# Charge, Grease and Fit: Lecture Notes on a Minibinder for a Sigma-70 Family Factor

The surface covered by this binder is mixed: greasy side chains lie beside arginines on one part, with asparagine and acidic residues on another. It belongs to an RNA polymerase sigma factor of the sigma-70 family, a class of proteins that guide bacterial RNA polymerase to promoters. The sequence used may be only one domain of it.

Target sequence: MTLKELFSMQADLNKLKSLSMELANLEEFNPYRNNVITDMPKGGQGKDVTAWYIEEKERLRGKIKTYEEKLRRDRAKVEAFIAAAPHPESEIIRYRVINDLSWDDIGAIVGYSRSWVSKVFYRYIKKTEKTESSLDSRARV

The binder is a 77-residue minibinder whose contacts come from its third and fourth helices.

Starting binder sequence: ESVVARVLKALAESPAGEVSSELVKAIKEALKESGMSKRELARRVLEELNALEESSEESDIINLKFAQKKFMKALRQ

All structures here are models, and all binding effects are predictions scored from those models, not measurements. Whether any of these designs really binds is unknown.

In the starting model, helix 3 of the binder placed Arg39 and Ala42 against target Ile109, Arg43 beside target Glu91, Leu46 on target Tyr95 and Asn50 on target Asn99. Binder Glu53 and Glu54 both paired with target Arg75. On helix 4, Ile62 and Lys65 met target Lys17 and Leu13, Gln68 bonded to target Asn99, Met72 touched target Asp105 and Ile109, and Arg76 formed a salt bridge with Asp105.

Each round changed the best design so far, called the reference.

## 1. Arg39Gln + Glu54Tyr

The predicted effect of Arg39Gln + Glu54Tyr on target engagement was an improvement over the reference, so the pair was carried forward. Both positions are on helix 3. Arg39 had bonded to the backbone of target Ile109 and touched Val110; Gln39 bonded to the backbone of Ala108 and still lay on Ile109. Glu54 had paired with target Arg75 but sat near target Glu79, a like charge. Tyr54 kept contact with Arg75 without the charge, and relief of that repulsion may have helped.

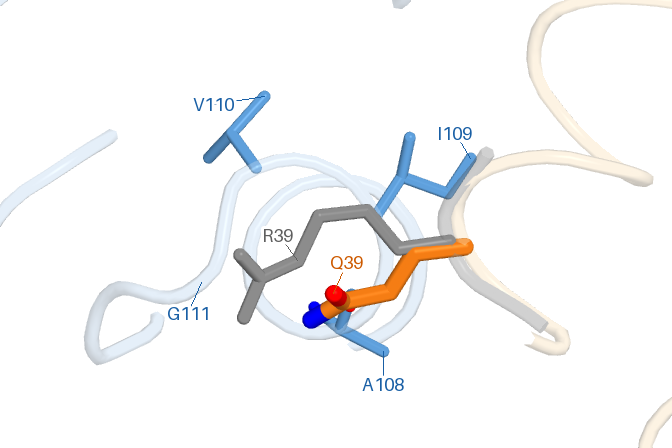
Close-up of Arg39Gln near target Ala108, Ile109, Val110 and Gly111, with the old side chain in gray, the new one in orange and the target's residues in blue. The close-ups each come from a single predicted structure, whose polar contacts are dashed; the text goes by what most predictions agree on, which may be fewer bonds.

## 2. Glu53Gln + Ile61Phe

There was reason to expect that Glu53Gln + Ile61Phe would make binding much weaker, and the reference stayed. Glu53, on helix 3, had formed a salt bridge with target Arg75. Ile61, on helix 4, had only light contact with target Leu13 and Leu71. With both changed, the model no longer settled on a reliable placement, so there were no new contacts to read. Phenylalanine is bulkier than isoleucine and may have fitted poorly, but the pair does not show which mutation did the harm.

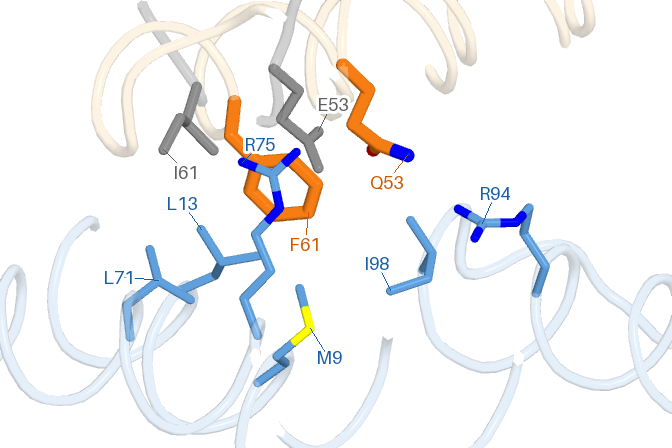
Close-up of Ile61Phe and Glu53Gln, with target Met9, Leu13, Leu71, Arg75, Arg94 and Ile98.

## 3. Asn50Trp + Tyr54Trp

In silico, the affinity of the Asn50Trp + Tyr54Trp variant declined far below that of the reference, which was kept. On helix 3, Asn50 had hydrogen-bonded to target Asn99. Trp50 instead spread over target Met9, Ile98 and Asn99, while Trp54 covered Met9, Leu71 and Arg75. The binder shifted in the model, and Arg43 lost its bond to the backbone of Ile109. More aromatic contact did not mean a better prediction; the bulk of two indoles probably forced the shift.

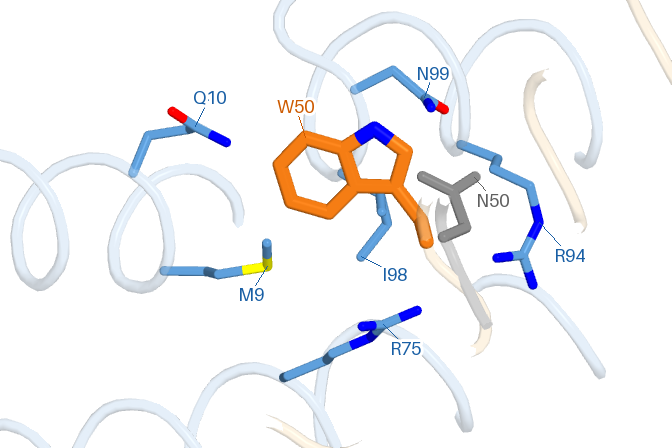
Close-up of Asn50Trp beside target Met9, Gln10, Arg75, Arg94, Ile98 and Asn99.

## 4. Leu46Ile + Asn50Gln + Tyr54Glu + Arg76Lys

On the matter of Leu46Ile + Asn50Gln + Tyr54Glu + Arg76Lys, predicted binding suffered, and the reference stood. Ile46 still met target Tyr95, and Lys76, near the end of helix 4, paired with target Asp104 and Asp105. Gln50, however, lost the hydrogen bond to target Asn99. Glu54 regained its salt bridge with Arg75 but again sat near Glu79, so repulsion may have returned. Four mutations together leave the blame undivided.

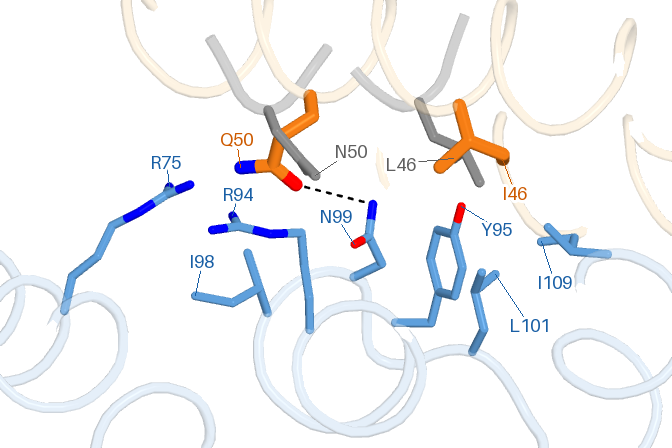
Close-up of Leu46Ile and Asn50Gln, with target Arg75, Arg94, Tyr95, Ile98, Asn99, Leu101 and Ile109.

## 5. Arg43Asp + Glu57Arg

Assuming the binder acquired Arg43Asp + Glu57Arg, the complex was predicted to be far less stable, and the reference did not change. Position 57, in the loop between helices 3 and 4, had no steady target contact before or after. Arg43, on helix 3, had paired with target Glu91 and bonded to the backbone of Ile109. Asp43 turned to target Tyr95 instead, and the binder shifted. A negative charge cannot pair with Glu91, which probably explains much of the loss.

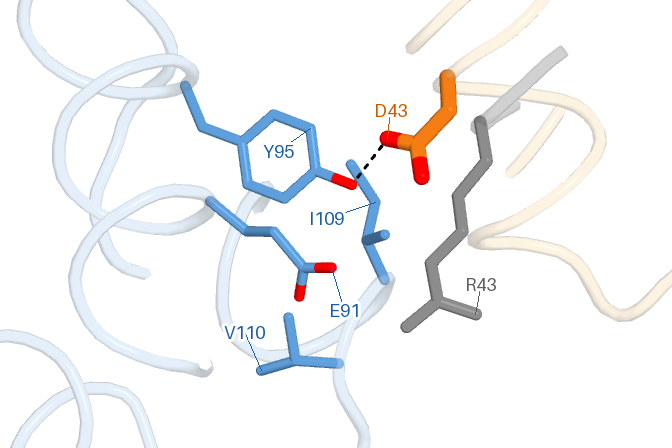
Close-up of Arg43Asp near target Glu91, Tyr95, Ile109 and Val110.

## 6. Leu46Phe + Glu58Leu + Ile61Val + Arg76Gly

The predicted change in binding for Leu46Phe + Glu58Leu + Ile61Val + Arg76Gly was a large decrease, so the reference remained. Phe46 reached more of the target than Leu46 had, touching Tyr95, Asn99, Leu101 and Ile109. On helix 4, Leu58 lay on target Leu16 and Glu68, and Val61 kept a slight contact with Leu13. Gly76 has no side chain to pair with target Asp105, and that lost salt bridge is a likely contributor, though not an isolated one.

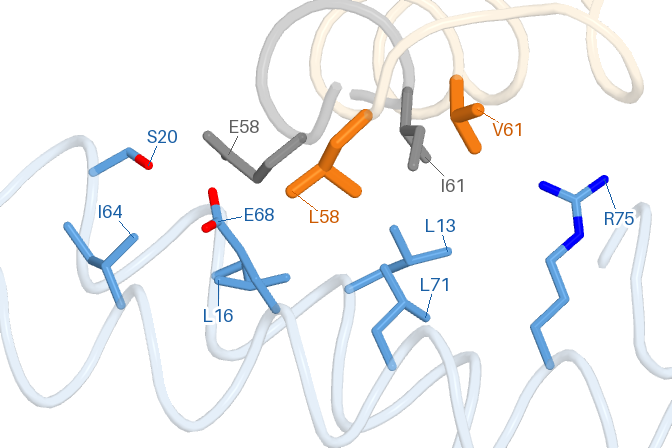
Close-up of Glu58Leu and Ile61Val, with target Leu13, Leu16, Ser20, Ile64, Glu68, Leu71 and Arg75.

## 7. Glu53Gln + Lys65Asn

The effect of Glu53Gln + Lys65Asn on target engagement was predicted to be an improvement over the reference, and the pair was carried forward. Gln53 exchanged its salt bridge for a side-chain hydrogen bond to target Asn99, while its backbone bonded to Arg75. On helix 4, Lys65 had touched target Leu13; Asn65 lay on Asn99 and kept the bond to the backbone of Ile98. The binder shifted, bringing Glu58 into a salt bridge with Arg75 and Ile61 onto Met9. Small polar side chains seem to suit the region around Asn99. Glu53Gln had also appeared in round 2, so it is not ruinous in every setting.

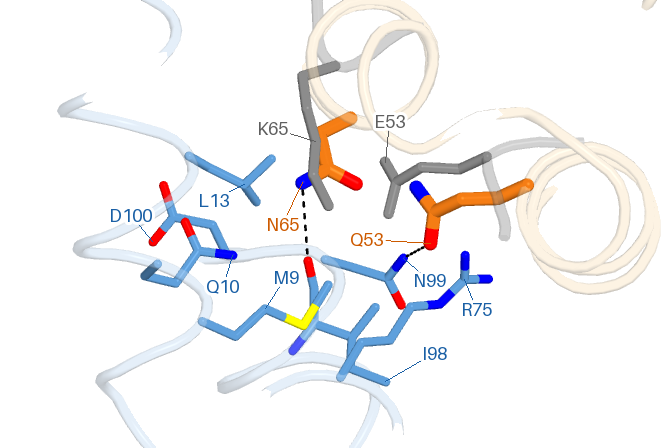
Close-up of Lys65Asn and Glu53Gln, with target Met9, Gln10, Leu13, Arg75, Ile98, Asn99 and Asp100.

## 8. Ser56Asp + Arg76Asn

There was reason to expect that Ser56Asp + Arg76Asn would make binding much weaker, and the reference was retained. Ser56, in the loop, had only grazed target Arg75, whereas Arg76 held a salt bridge with target Asp105. The altered binder had no dependable modelled placement, so its contacts cannot be compared. Asparagine carries no charge to answer Asp105, a plausible reason for the loss, although Ser56Asp was not tested separately.

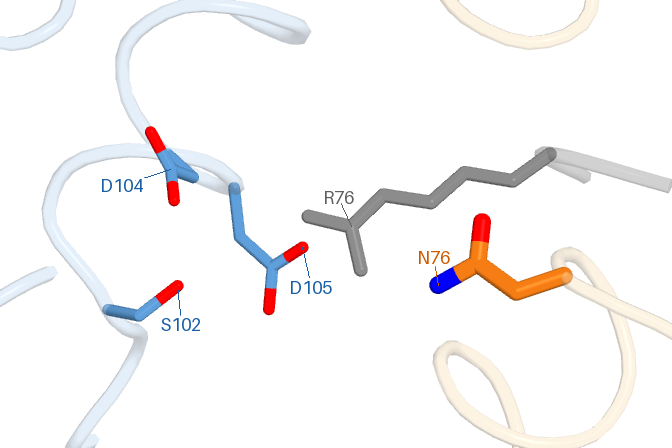
Close-up of Arg76Asn near target Ser102, Asp104 and Asp105.

## 9. Gln39Leu + Lys69Pro

In silico, the affinity of the Gln39Leu + Lys69Pro variant fell far below the reference, which stayed in place. Gln39 had bonded to the backbone of target Ile109 and Val110, and Lys69, on helix 4, had paired with target Asp100. No trustworthy placement emerged for the new pair. Leucine cannot make the side-chain hydrogen bonds, nor proline the salt bridge, so lost polar contacts are a reasonable inference. Their separate shares are unknown.

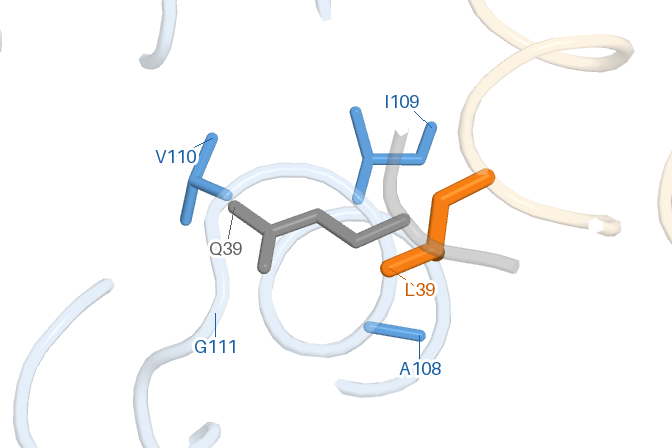
Close-up of Gln39Leu near target Ala108, Ile109, Val110 and Gly111.

## 10. Gln39Arg + Phe66Leu

On the matter of Gln39Arg + Phe66Leu, predicted binding suffered, and the reference held. Arg39, the starting residue restored, rested on target Ile109 and Gly111 but lacked the hydrogen bonds Gln39 had made to the backbone of Ile109 and Val110. Leu66, on helix 4, gave up a faint contact with target Lys17. The missing bonds at position 39 are the likelier cause, since Phe66 had contributed so little contact.

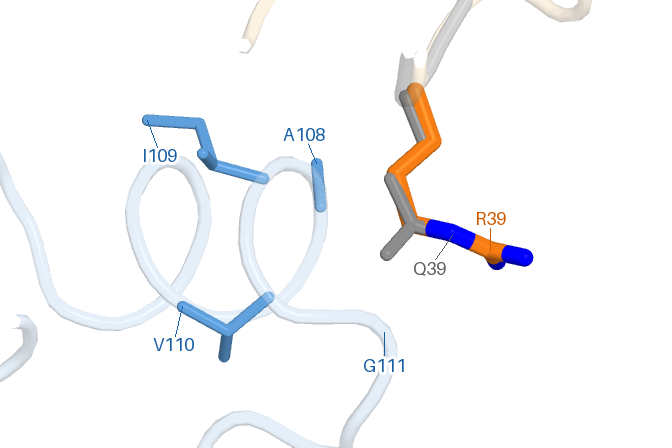
Close-up of Gln39Arg near target Ala108, Ile109, Val110 and Gly111.

## 11. Leu46Phe + Arg76Ile

Assuming the binder acquired Leu46Phe + Arg76Ile, the complex was predicted to be far less stable, so the reference was kept. Phe46 held the contacts of Leu46 with target Tyr95 and Ile109 and added Leu101. Ile76 merely brushed target Asp105, where Arg76 had made a salt bridge. An uncharged, greasy side chain is a poor partner for an acid, which may account for the fall, but the larger ring at 46 cannot be cleared.

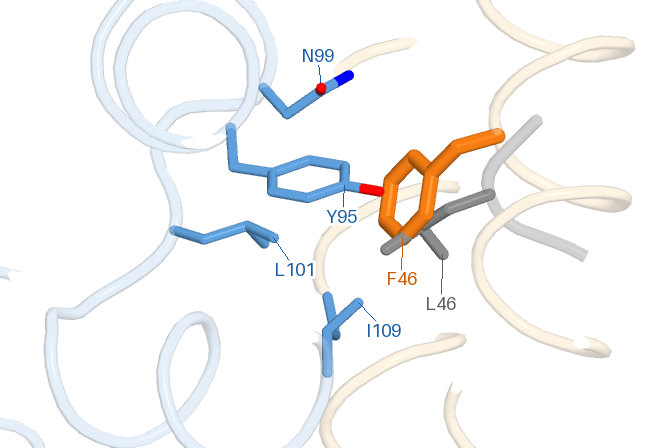
Close-up of Leu46Phe with target Tyr95, Asn99, Leu101 and Ile109.

## 12. Glu58Leu + Gln68His

The predicted change in binding for Glu58Leu + Gln68His was a large decrease, leaving the reference as it was. His68, on helix 4, kept both the hydrogen bond and the contact that Gln68 had made with target Asn99. Glu58 had paired with target Arg72 and Arg75 and lain against Leu71; Leu58 met only Glu68. With position 68 little altered in its contacts, the lost negative charge at 58 is the stronger suspect.

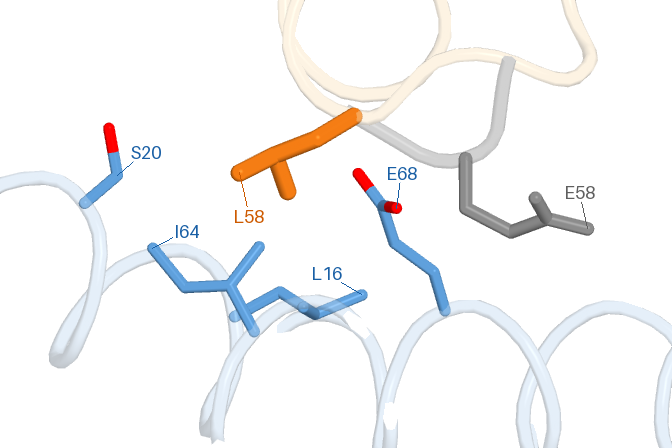
Close-up of Glu58Leu, with the old binder laid onto the new pose, beside target Leu16, Ser20, Ile64 and Glu68.

## 13. Glu58Ser + Asn65Arg

The effect of Glu58Ser + Asn65Arg on target engagement was predicted to be a large reduction, and the reference survived. Ser58 hydrogen-bonded to target Glu68 but gave up the salt bridges to Arg72 and Arg75. Arg65 gained a salt bridge with target Asp100, yet lost Asn65's contacts with Ile98 and Asn99. Gln53 also lost its bond to Asn99. As in round 12, losing the acid at 58 may have mattered, but Asn65Arg may share the blame.

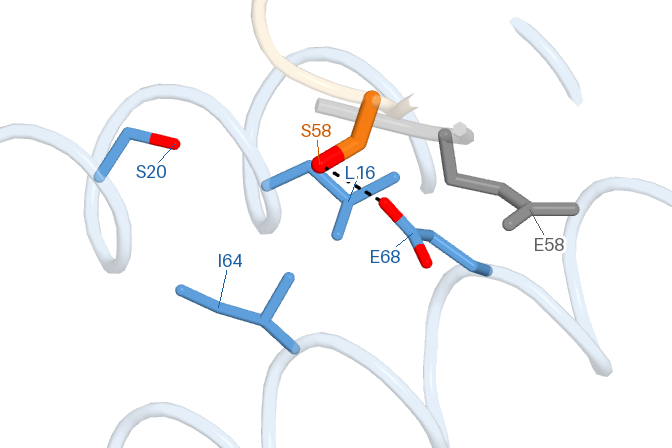
Close-up of Glu58Ser, with the old binder laid onto the new pose, beside target Leu16, Ser20, Ile64 and Glu68.

## 14. Lys69Arg + Met72Tyr

There was reason to expect that Lys69Arg + Met72Tyr would make binding much weaker, and the reference was unchanged. Lys69 had paired with target Asp100, and Met72, further along helix 4, had touched target Asp105 and Ile109. The model gave no reliable placement for the variant. Arginine keeps the positive charge, so charge alone does not explain the result. Extra bulk at either position is possible, but no contacts survive to test that idea.

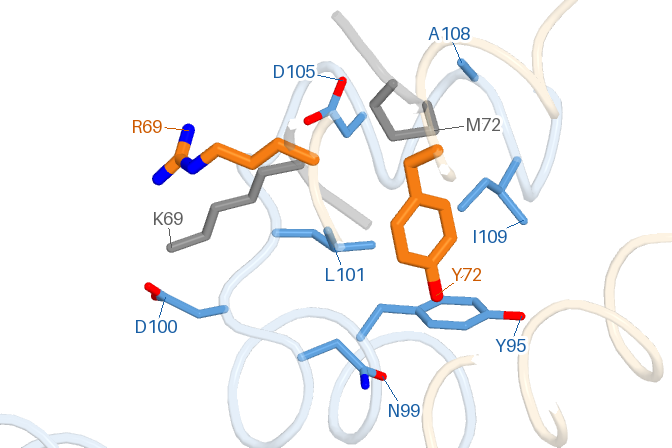
Close-up of Met72Tyr and Lys69Arg, with target Tyr95, Asn99, Asp100, Leu101, Asp105, Ala108 and Ile109.

## 15. Ser56Phe + Ile62Thr

In silico, the affinity of the Ser56Phe + Ile62Thr variant was about on par with the reference, which was not replaced. Phe56 made no steady contact from the loop. On helix 4, Thr62 kept only a trace of Ile62's contact with target Leu13, and Gln53 lost its hydrogen bond to Asn99. These losses would suggest a weaker prediction, so the contacts do not explain the tie. Position 62 may simply count for little.

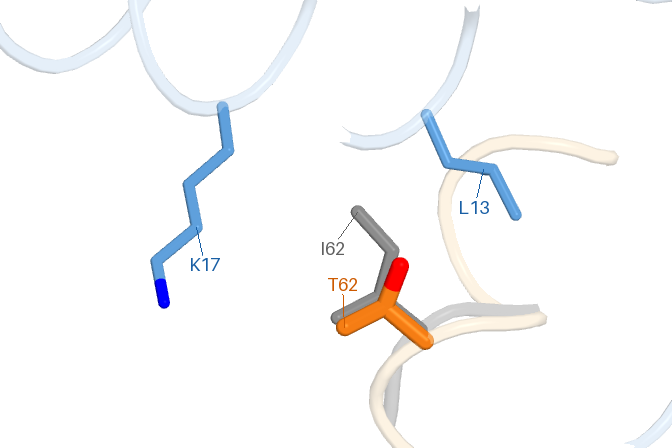
Close-up of Ile62Thr near target Leu13 and Lys17.

## 16. Ile61Asp + Lys69Tyr

On the matter of Ile61Asp + Lys69Tyr, predicted binding suffered badly, and the reference stayed. Ile61 had lain against target Met9, Leu13 and Arg75, and Lys69 had paired with Asp100. The variant had no settled modelled placement. Putting a charged aspartate beside Met9 and Leu13 is likely to be costly, but tyrosine also removed the positive charge facing Asp100, so the two effects remain tangled.

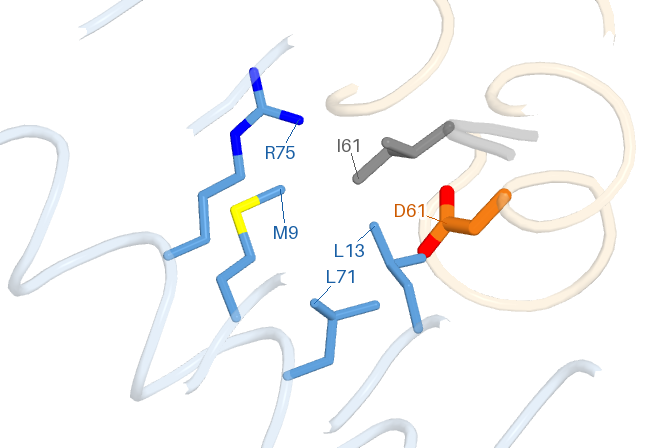
Close-up of Ile61Asp with target Met9, Leu13, Leu71 and Arg75.

## 17. Ala42Tyr + Arg76His

Assuming the binder acquired Ala42Tyr + Arg76His, the complex was predicted to be far less stable, and the reference persisted. On helix 3, Tyr42 reached target Leu101 and Ile109, where Ala42 had made only slight contact. His76 held target Asp105 by a hydrogen bond in place of the salt bridge. Elsewhere, Glu58 lost its pairing with Arg72, and Ile61 left Met9. The bulk of Tyr42 may have disturbed the fit, although the change at 76 could also have contributed.

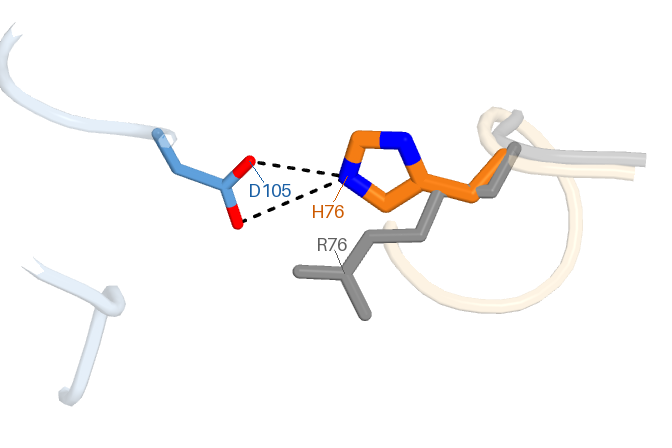
Close-up of Arg76His, with the old binder laid onto the new pose, beside target Asp105.

## 18. Ala5Gly + Phe66Asp + Gln68Met + Arg76Lys

The predicted change in binding for Ala5Gly + Phe66Asp + Gln68Met + Arg76Lys was an increase, and all four mutations entered the reference. Position 5, on helix 1, touched no target residue before or after, and Asp66 dropped Phe66's faint contact with Lys17. Met68 lost the hydrogen bond to target Asn99 but stayed against it, while neighboring Asn65 gained one. Lys76 preserved the salt bridge with Asp105, consistent with a need for positive charge there. No single mutation can be credited.

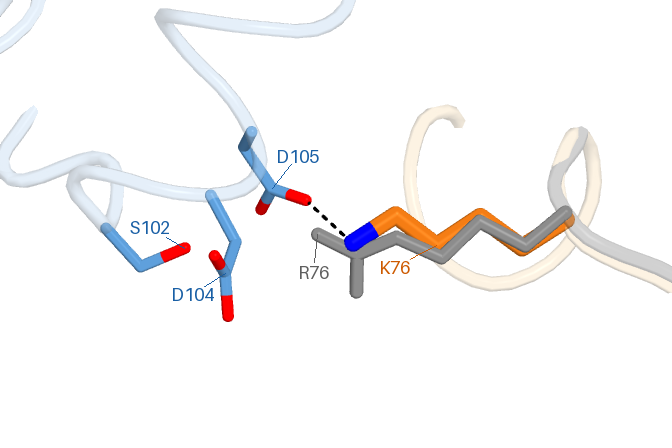
Close-up of Arg76Lys near target Ser102, Asp104 and Asp105.

## 19. Asn63Ser + Lys73Arg

The predicted effect of Asn63Ser + Lys73Arg on target engagement was comparable to the reference, which therefore stayed. Both positions lie on helix 4, and neither made a steady target contact before or after. Lys73Arg also preserves charge. With no interface contact altered at either site, a near-tie is unsurprising.

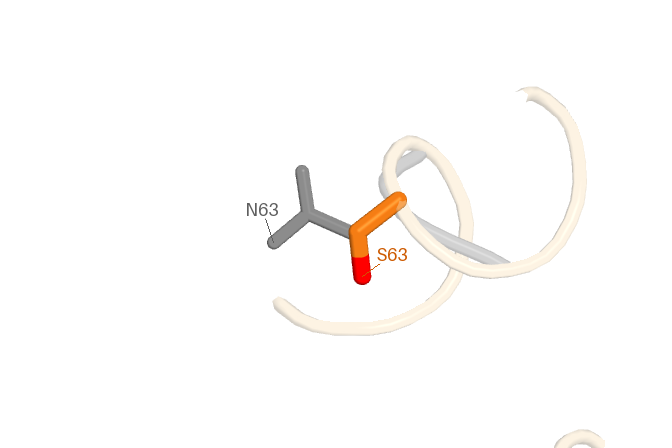
Close-up of Asn63Ser, where no target residue is close enough to be drawn.

## The best design

The best design was the reference set in round 18. It was predicted to bind far better than the starting design, from which it differs by Ala5Gly, Arg39Gln, Glu53Gln, Glu54Tyr, Lys65Asn, Phe66Asp, Gln68Met and Arg76Lys.

Final binder sequence: ESVVGRVLKALAESPAGEVSSELVKAIKEALKESGMSKQELARRVLEELNALQYSSEESDIINLNDAMKKFMKALKQ

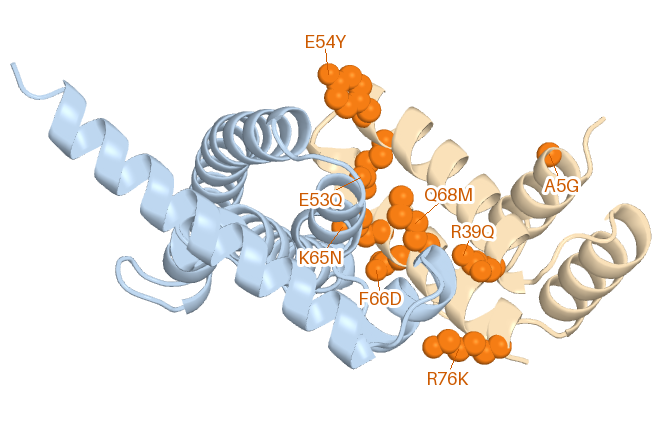
The whole final complex, with the target in pale blue, the binder in pale orange and the side chains that differ from the start as orange spheres.

## What this target wants from a binder

The predictions favor matching charge first. Binder position 76 needs a positive side chain, lysine or arginine, facing target Asp105: glycine, asparagine, isoleucine and histidine all appeared in much weaker variants, though always with other mutations. Position 58 favors glutamate, which pairs with target Arg72 and Arg75; leucine and serine fared badly in company. Lysine at 69 suits Asp100, and no replacement tried there helped. Aspartate at 43 is best avoided near Glu91.

Around target Asn99 and Ile98, modest polar side chains did well: asparagine at 50 and 65, and glutamine at 53. Position 68 is more flexible, since methionine also worked there. At 39, glutamine was favored over arginine, probably because it bonds to the backbone near Ile109.

Ile61 belongs against Met9 and Leu13; phenylalanine, valine and aspartate all came in losing combinations. Leu46 and Met72 are also best left alone for now, as is the small Ala42, because larger side chains there came only in losing pairs. Tyrosine at 54 avoids placing a negative charge near Glu79. Position 62 tolerated threonine, and positions without target contact, such as 63 and 73, offered little to gain. Above all, added contact is no guarantee: several bulky aromatics touched more of the target and were still predicted to bind less well.